# Interface mutations in a minibinder against a bacterial lysozyme

Target lysozyme: MKTNKAGIDLIKRWEGCVLTCYLCPANIPTIGVGTTKGLTRSDVGKKTITMAEAERLLKEDLARFEADVTRLVKVPVNENQFSAMVSLAYNIGTGAFSSSTLLRLVNAKDYAGAAKQFDRWNKGGGKVLKGLVNRRNDEEALFRKPVAKAKA

Starting 89-residue minibinder: SQKAKIKYLDNEMEKLIRYMRALFKVDGLPLQTDDFNEGIKISNEIAQLIVMLSPKMPKRKFRKIEKKAKKKLRKLARKLKEVKEKHEN

Predicted starting complex, target first:
């Protein structure tokens, strides 16, 4: 299963998507959603990519997290649930995701209980961070969002 | 010295970039296209100005570029303060 458009847009919103090469906080040349490969300091402010290329690079970066979520989830999930879990794993890491109460509840088919678990990751440095609260709320909303199905 | 001034500008730029990323990730500010992209745009302008500097360049030319870089540093700091204040409370 792959991260859907809603999931890609959510990750871009909270990670940032910049189409001109810039410096990340570690002074590393970066482009798109966080790509650093093949960039130099002279690219800053000069090298550009399209939005389509930024999304392609993000999808490449997500492949490992998608594989991890696919391996860890043992029950049916829809594309919105999958994408929300990929977004969470991308942000907190596969290790934290794999040991989470959220994953355990998903694997027990308690999707409503699992949805409430996203707000467990709203702290940095021991403090509740409004950015993480808001990001977790967006991820929970995506997880809860029904998938439109065409049925005869 | 001109070498020391280049190092000072690079350090100030790094501080503001770290603050900007923390502001948008830590304080719960969404990476709104306008505010975040404007911050990135200003930081790129600073980086491009600093790349133009060398310790051996003529003093008049150095000072002109240095003044532009300092002005952009203040602009970025003001922008980030405004973004922070919009989301205090």
């Amino acid at each position: 299963m792959k991260t859907n458009k809603a999931g890609i847009d959510l990750i871009k919103r909270w990670e940032g998507c910049v189409l001109t090469c810039y410096l990340c906080p570690a002074n590393i040349p970066t482009i798109g959603v966080g790509t650093t490969k093949g960039l130099t300091r002279s690219d800053v402010g000069k090298k550009t990519i399209t939005m389509a290329e930024a999304e392609r690079l993000l999808k490449e970066d997500l492949a490992r997290f998608e594989a991890d979520v696919t391996r860890l989830v043992k029950v049916p999930v829809n594309e919105n649930q999958f994408s929300a879990m990929v977004s969470l794993a991308y942000n907190i890491g596969t290790g934290a995701f794999s040991s989470s109460t959220l994953l355990r509840l998903v694997n027990a088919k308690d999707y409503a209980g699992a949805a409430k678990q996203f707000d467990r990751w709203n702290k940095g440095g021991g403090k509740v961070l409004k950015g993480l609260v808001n990001r977790r709320n967006d991820e929970e909303a995506l997880f809860r969002k029904p998938v439109a199905k065409a049925k005869a | 010295s001109q070498k020391a001034k280049i190092k000072y500008l690079d350090n100030e730029m790094e501080k503001l970039i770290r603050y900007m990323r923390a502001l948008f990730k830590v304080d719960g500010l969404p990476l709104q296209t306008d505010d975040f992209n404007e911050g990135i745009k200003i930081s790129n302008e600073i980086a491009q100005l600093i790349v133009m500097l060398s310790p051996k360049m003529p003093k008049r030319k150095f000072r002109k570029i240095e003044k532009k870089a300092k002005k952009k540093l203040r602009k970025l700091a003001r922008k980030l303060k405004e973004v922070k204040e919009k989301h205090e409370n």

The site comprised the target's helical residues K12 to E15, a strand and loop region from G16 to N27, a patch around R41, V44 and G45, and the segment from L129 to N134. In the starting model, binder helix 1 lay against target L23, P25 and N27, and helix 2 against target Y22, V44 and G45. The binder loop between them reached target E15, G16 and N134.

All structures were predicted, and effects on binding were computed from the modelled interfaces rather than measured. Each mutant was made from and compared with the incumbent, the best design up to that point.

## L31Q

Glutamine in place of binder loop residue L31 ranked worse. The leucine had rested against target E15 and G16, whereas the mutant could not be placed with confidence. A polar amide may be a poor substitute for that nonpolar packing.

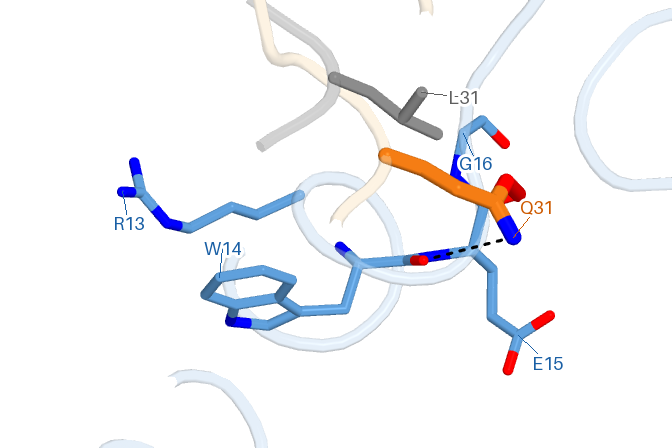
L31Q beside target R13, W14, E15 and G16, with the old side chain gray, the new one orange and target residues blue. These views use one predicted model apiece and draw its polar contacts as dashes; the text follows the consensus of the predictions, so the two can differ.

## D27W

Predicted binding was weaker with D27W, in binder helix 1. The aspartate had only grazed target K130, and the mutant had no reliable pose. The large indole may have been hard to accommodate, though the contacts did not establish this.

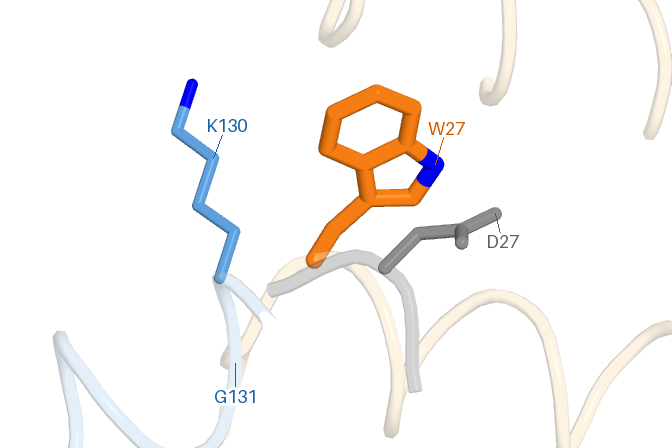
D27W laid onto the incumbent's pose, with target K130 and G131.

## Q48V

Q48V, in binder helix 2, was expected to reduce affinity. Glutamine had hydrogen-bonded to the backbone of target V44 and G45. The mutant's placement was uncertain, but valine's short, nonpolar side chain cannot form such bonds, which probably contributed.

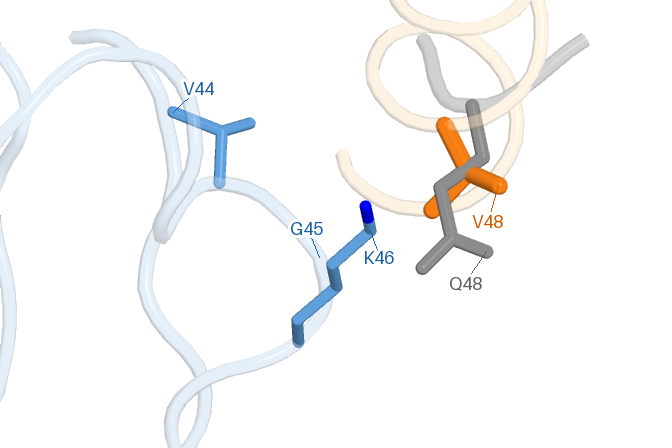
Q48V with target V44, G45 and K46.

## L31Y

Tyrosine at binder position 31 ranked worse than leucine. No dependable model showed whether the packing against target E15 and G16 survived. Together with L31Q, this suggested a preference for an aliphatic side chain over either an amide or a larger phenolic ring.

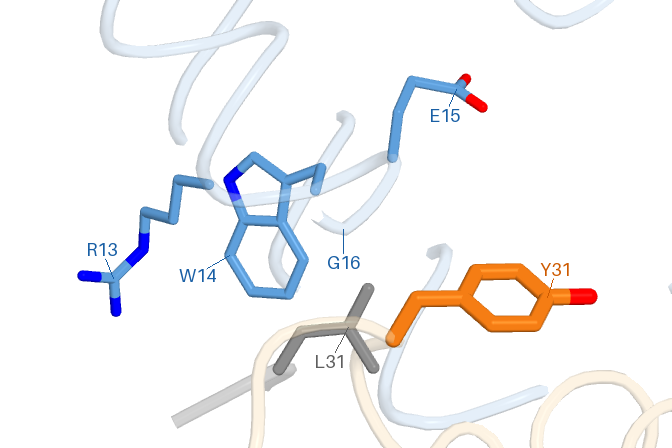
L31Y with target R13, W14, E15 and G16.

## R18E

The charge reversal R18E, in binder helix 1, weakened predicted binding. Arginine had lain against target P25 and hydrogen-bonded to its backbone, while the mutant complex was poorly defined. A glutamate carboxylate cannot donate a hydrogen bond to a carbonyl, a plausible reason for the decline.

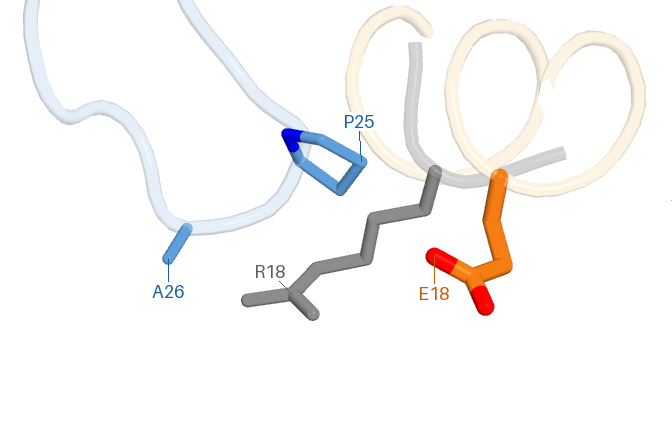
R18E with target P25 and A26.

## D27L

The D27L mutant ranked far better and replaced the starting design as the incumbent. Like aspartate, leucine made only glancing contact with target K130, so direct contacts did not explain the gain. Elsewhere, binder Q32 acquired a backbone-to-backbone hydrogen bond with target R13. Leucine favors helices more than aspartate and is smaller than tryptophan, so it may have settled the end of helix 1 and the adjoining loop.

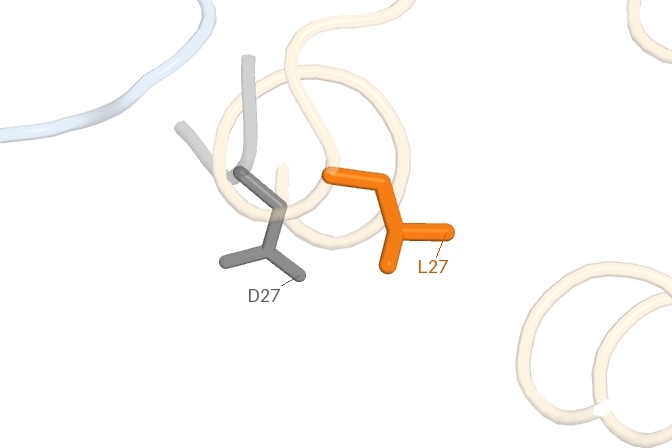
D27L, with no target residue near enough to be drawn.

## P30L

Predicted binding was much weaker after P30L, in the binder loop. Proline had nestled against target R13 and W14, and no trustworthy arrangement emerged with leucine. Loss of proline's rigidity or a poor fit of the branched side chain were both possible, but this mutant could not establish either.

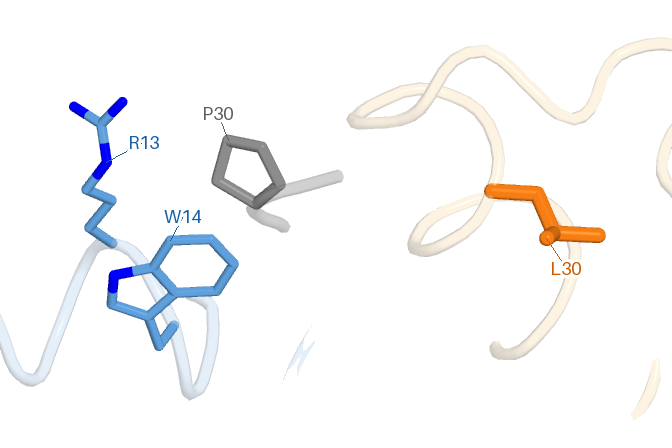
P30L laid onto the incumbent's pose, with target R13 and W14.

## N44M

N44M, in binder helix 2, was expected to reduce affinity greatly. Methionine retained asparagine's packing against target Y22, V44 and G45 and also reached T20, but lost the hydrogen bond to the target C21 backbone. Binder L31 also lost contact with target E15, and binder Q32 its backbone bond to target R13. Broader packing apparently could not replace a directional polar anchor.

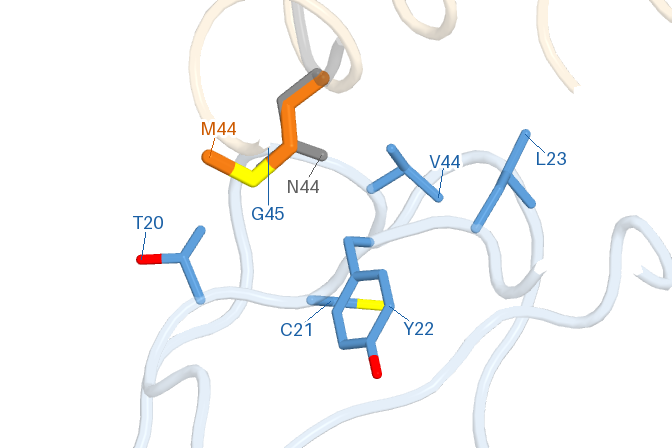
N44M with target T20, C21, Y22, L23, V44 and G45.

## R21Y and K25M

Introduced together in binder helix 1, R21Y and K25M ranked far better and joined D27L in the incumbent. Tyrosine lay against target P25, as arginine had. Methionine kept lysine's contact with target L129 and its backbone-to-backbone bond with target G131, while extending its packing to G131 and L132. Elsewhere, binder D10 gained a hydrogen bond to target N27, and binder I17 lost contact with target P25.

An uncharged, flexible side chain plausibly suited the target's leucines, but neither mutation was tested alone, so the gain could be assigned only to the pair.

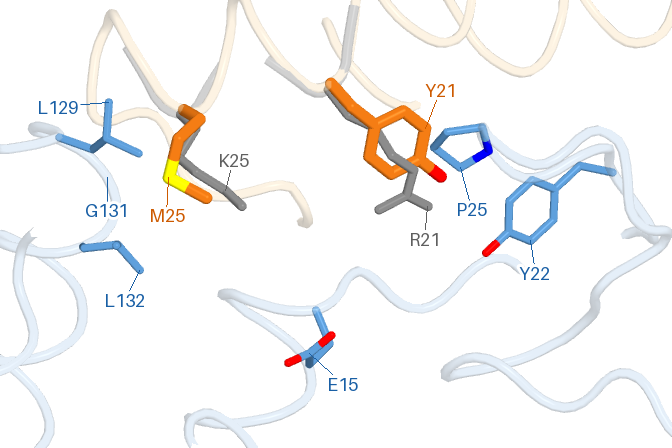
R21Y and K25M with target E15, Y22, P25, L129, G131 and L132.

## M13Q

With M13Q in binder helix 1, predicted binding became far weaker. Methionine had packed against target L23, and the mutant's binding mode was unresolved. Because glutamine is similar in length, the likelier problem was its polarity next to a hydrophobic strand residue.

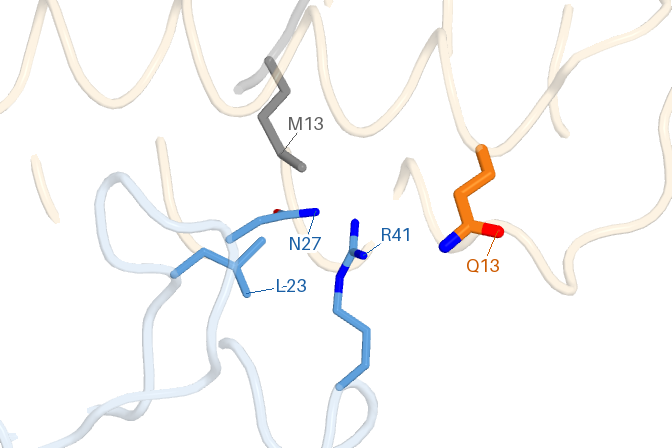
M13Q laid onto the incumbent's pose, with target L23, N27 and R41.

## G28F

Replacing binder loop residue G28 with phenylalanine ranked far worse. The glycine backbone had hydrogen-bonded to target N134, whereas phenylalanine merely brushed target G131. Binder L31 and Q32 lost their backbone bonds to target R13, and L31 its packing against target E15. New contacts of binder I17 with target L23 and binder V51 with target R41 did not compensate. The loop may have depended on glycine's small size or backbone freedom.

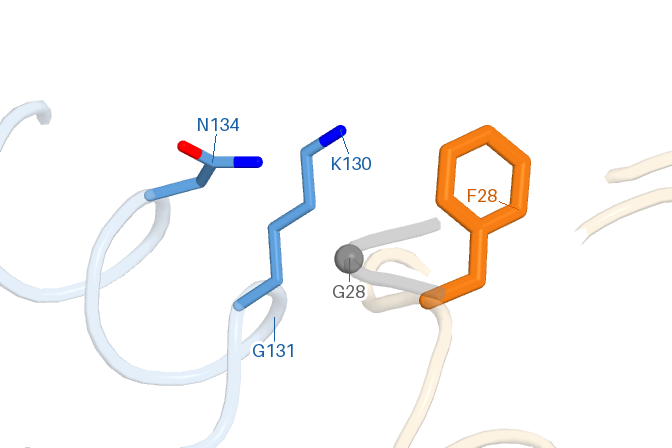
G28F with target K130, G131 and N134.

## E14M

E14M, in binder helix 1, was expected to enhance affinity and was carried into the incumbent. Glutamate had packed against target N27; methionine kept that contact and added target P25. Its nonpolar side chain probably complemented the proline ring better than a carboxylate could.

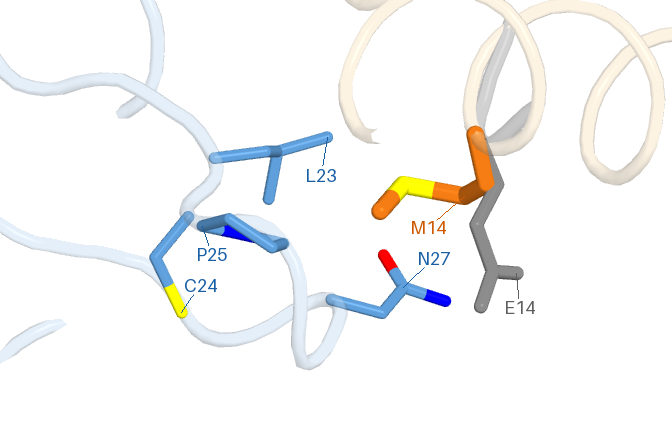
E14M with target L23, C24, P25 and N27.

## G28F in the E14M background

On the updated incumbent, G28F again gave much weaker predicted binding. This time phenylalanine packed against target K130 and N134, but the backbone hydrogen bond to N134 was still lost. Binder Q32 also lost its packing and backbone bond with target R13. In both backgrounds, the cost appeared to spread along the loop.

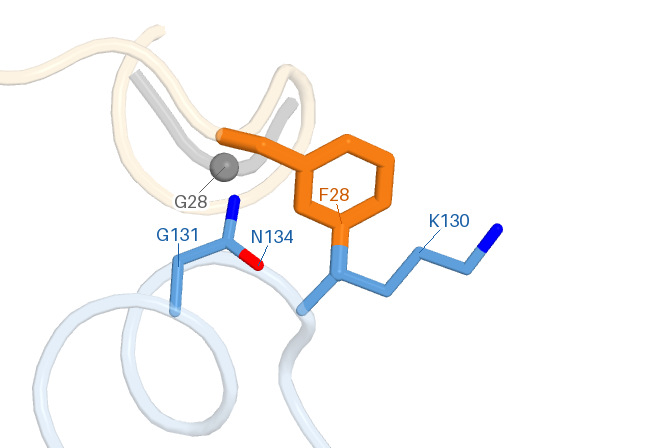
G28F in the E14M background, with target K130, G131 and N134.

## R18I

The R18I mutant ranked about level with the incumbent and was not retained. Isoleucine preserved the packing against target P25 without arginine's hydrogen bond to its backbone. That bond thus seemed dispensable in this background, and the earlier R18E result may have owed more to negative charge or poorer packing.

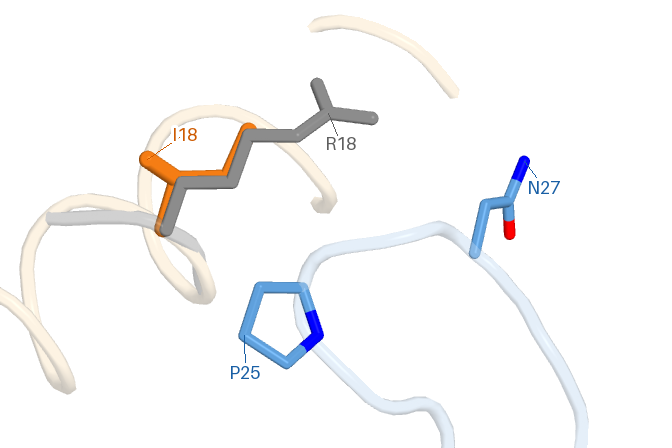
R18I with target P25 and N27.

## P30E

P30E left predicted binding essentially unchanged, and the incumbent kept proline. Glutamate maintained the packing against target R13 and W14 and formed a salt bridge with R13. However, it approached the like-charged target D138, and binder Q32 lost its backbone bond to target R13, so the effects may have cancelled. Proline was evidently not essential, which made side-chain fit the likelier explanation for P30L.

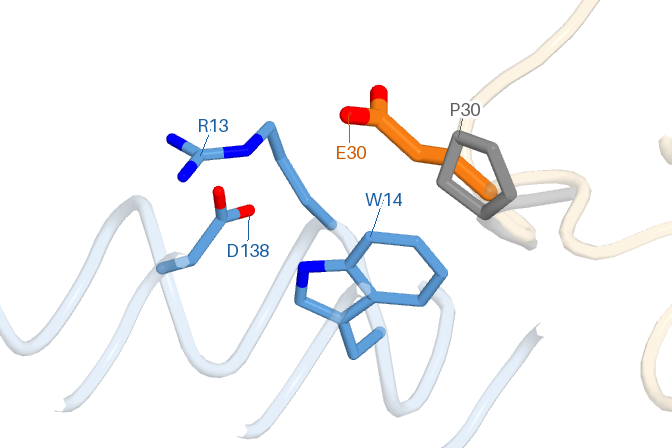
P30E with target R13, W14 and D138.

## E14M, R21Y, K25M and D27L combined

The best design carried these four mutations, ranked far better than the start and had a confidently predicted interface.

Final sequence: SQKAKIKYLDNEMMKLIRYMYALFMVLGLPLQTDDFNEGIKISNEIAQLIVMLSPKMPKRKFRKIEKKAKKKLRKLARKLKEVKEKHEN

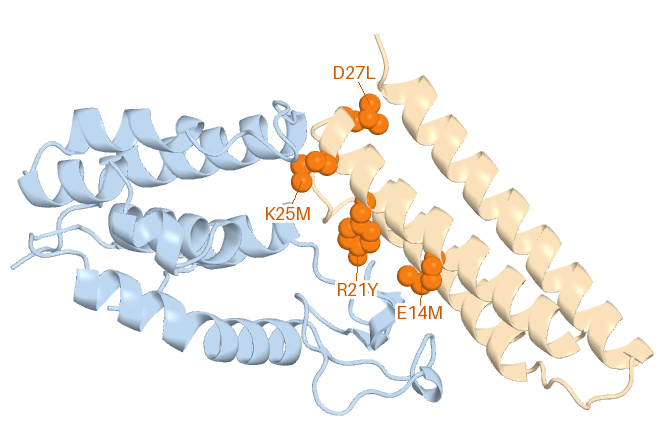
The whole final complex, with the target pale blue, the binder pale orange and side chains that differ from the start shown as orange spheres.

Along binder helix 1, the predictions favored nonpolar packing: M13 against target L23, and M14 against target P25 and N27. Binder Y21 and M25 were favored as a pair, meeting target P25 and the L129 to L132 segment, respectively. Binder position 18 accepted arginine or isoleucine against target P25, and position 27 did best with leucine despite scant contact. Binder D10, never varied, supplied a salt bridge to target R41 and a hydrogen bond to target N27.

In the binder loop and helix 2, the predictions favored preserving hydrogen bonds involving the backbone. This meant glycine at 28 for target N134, proline or glutamate at 30 against target R13 and W14, and leucine at 31 against target E15, with the backbone of binder L31 and Q32 bonded to target R13. The amides of binder N44 and Q48 suited the target backbone at C21 and G45.

The changes to avoid, by these predictions, were aromatic bulk at binder positions 27, 28 and 31, glutamine at 13 or 31, glutamate at 18, leucine at 30, and nonpolar replacements for the amides at 44 and 48.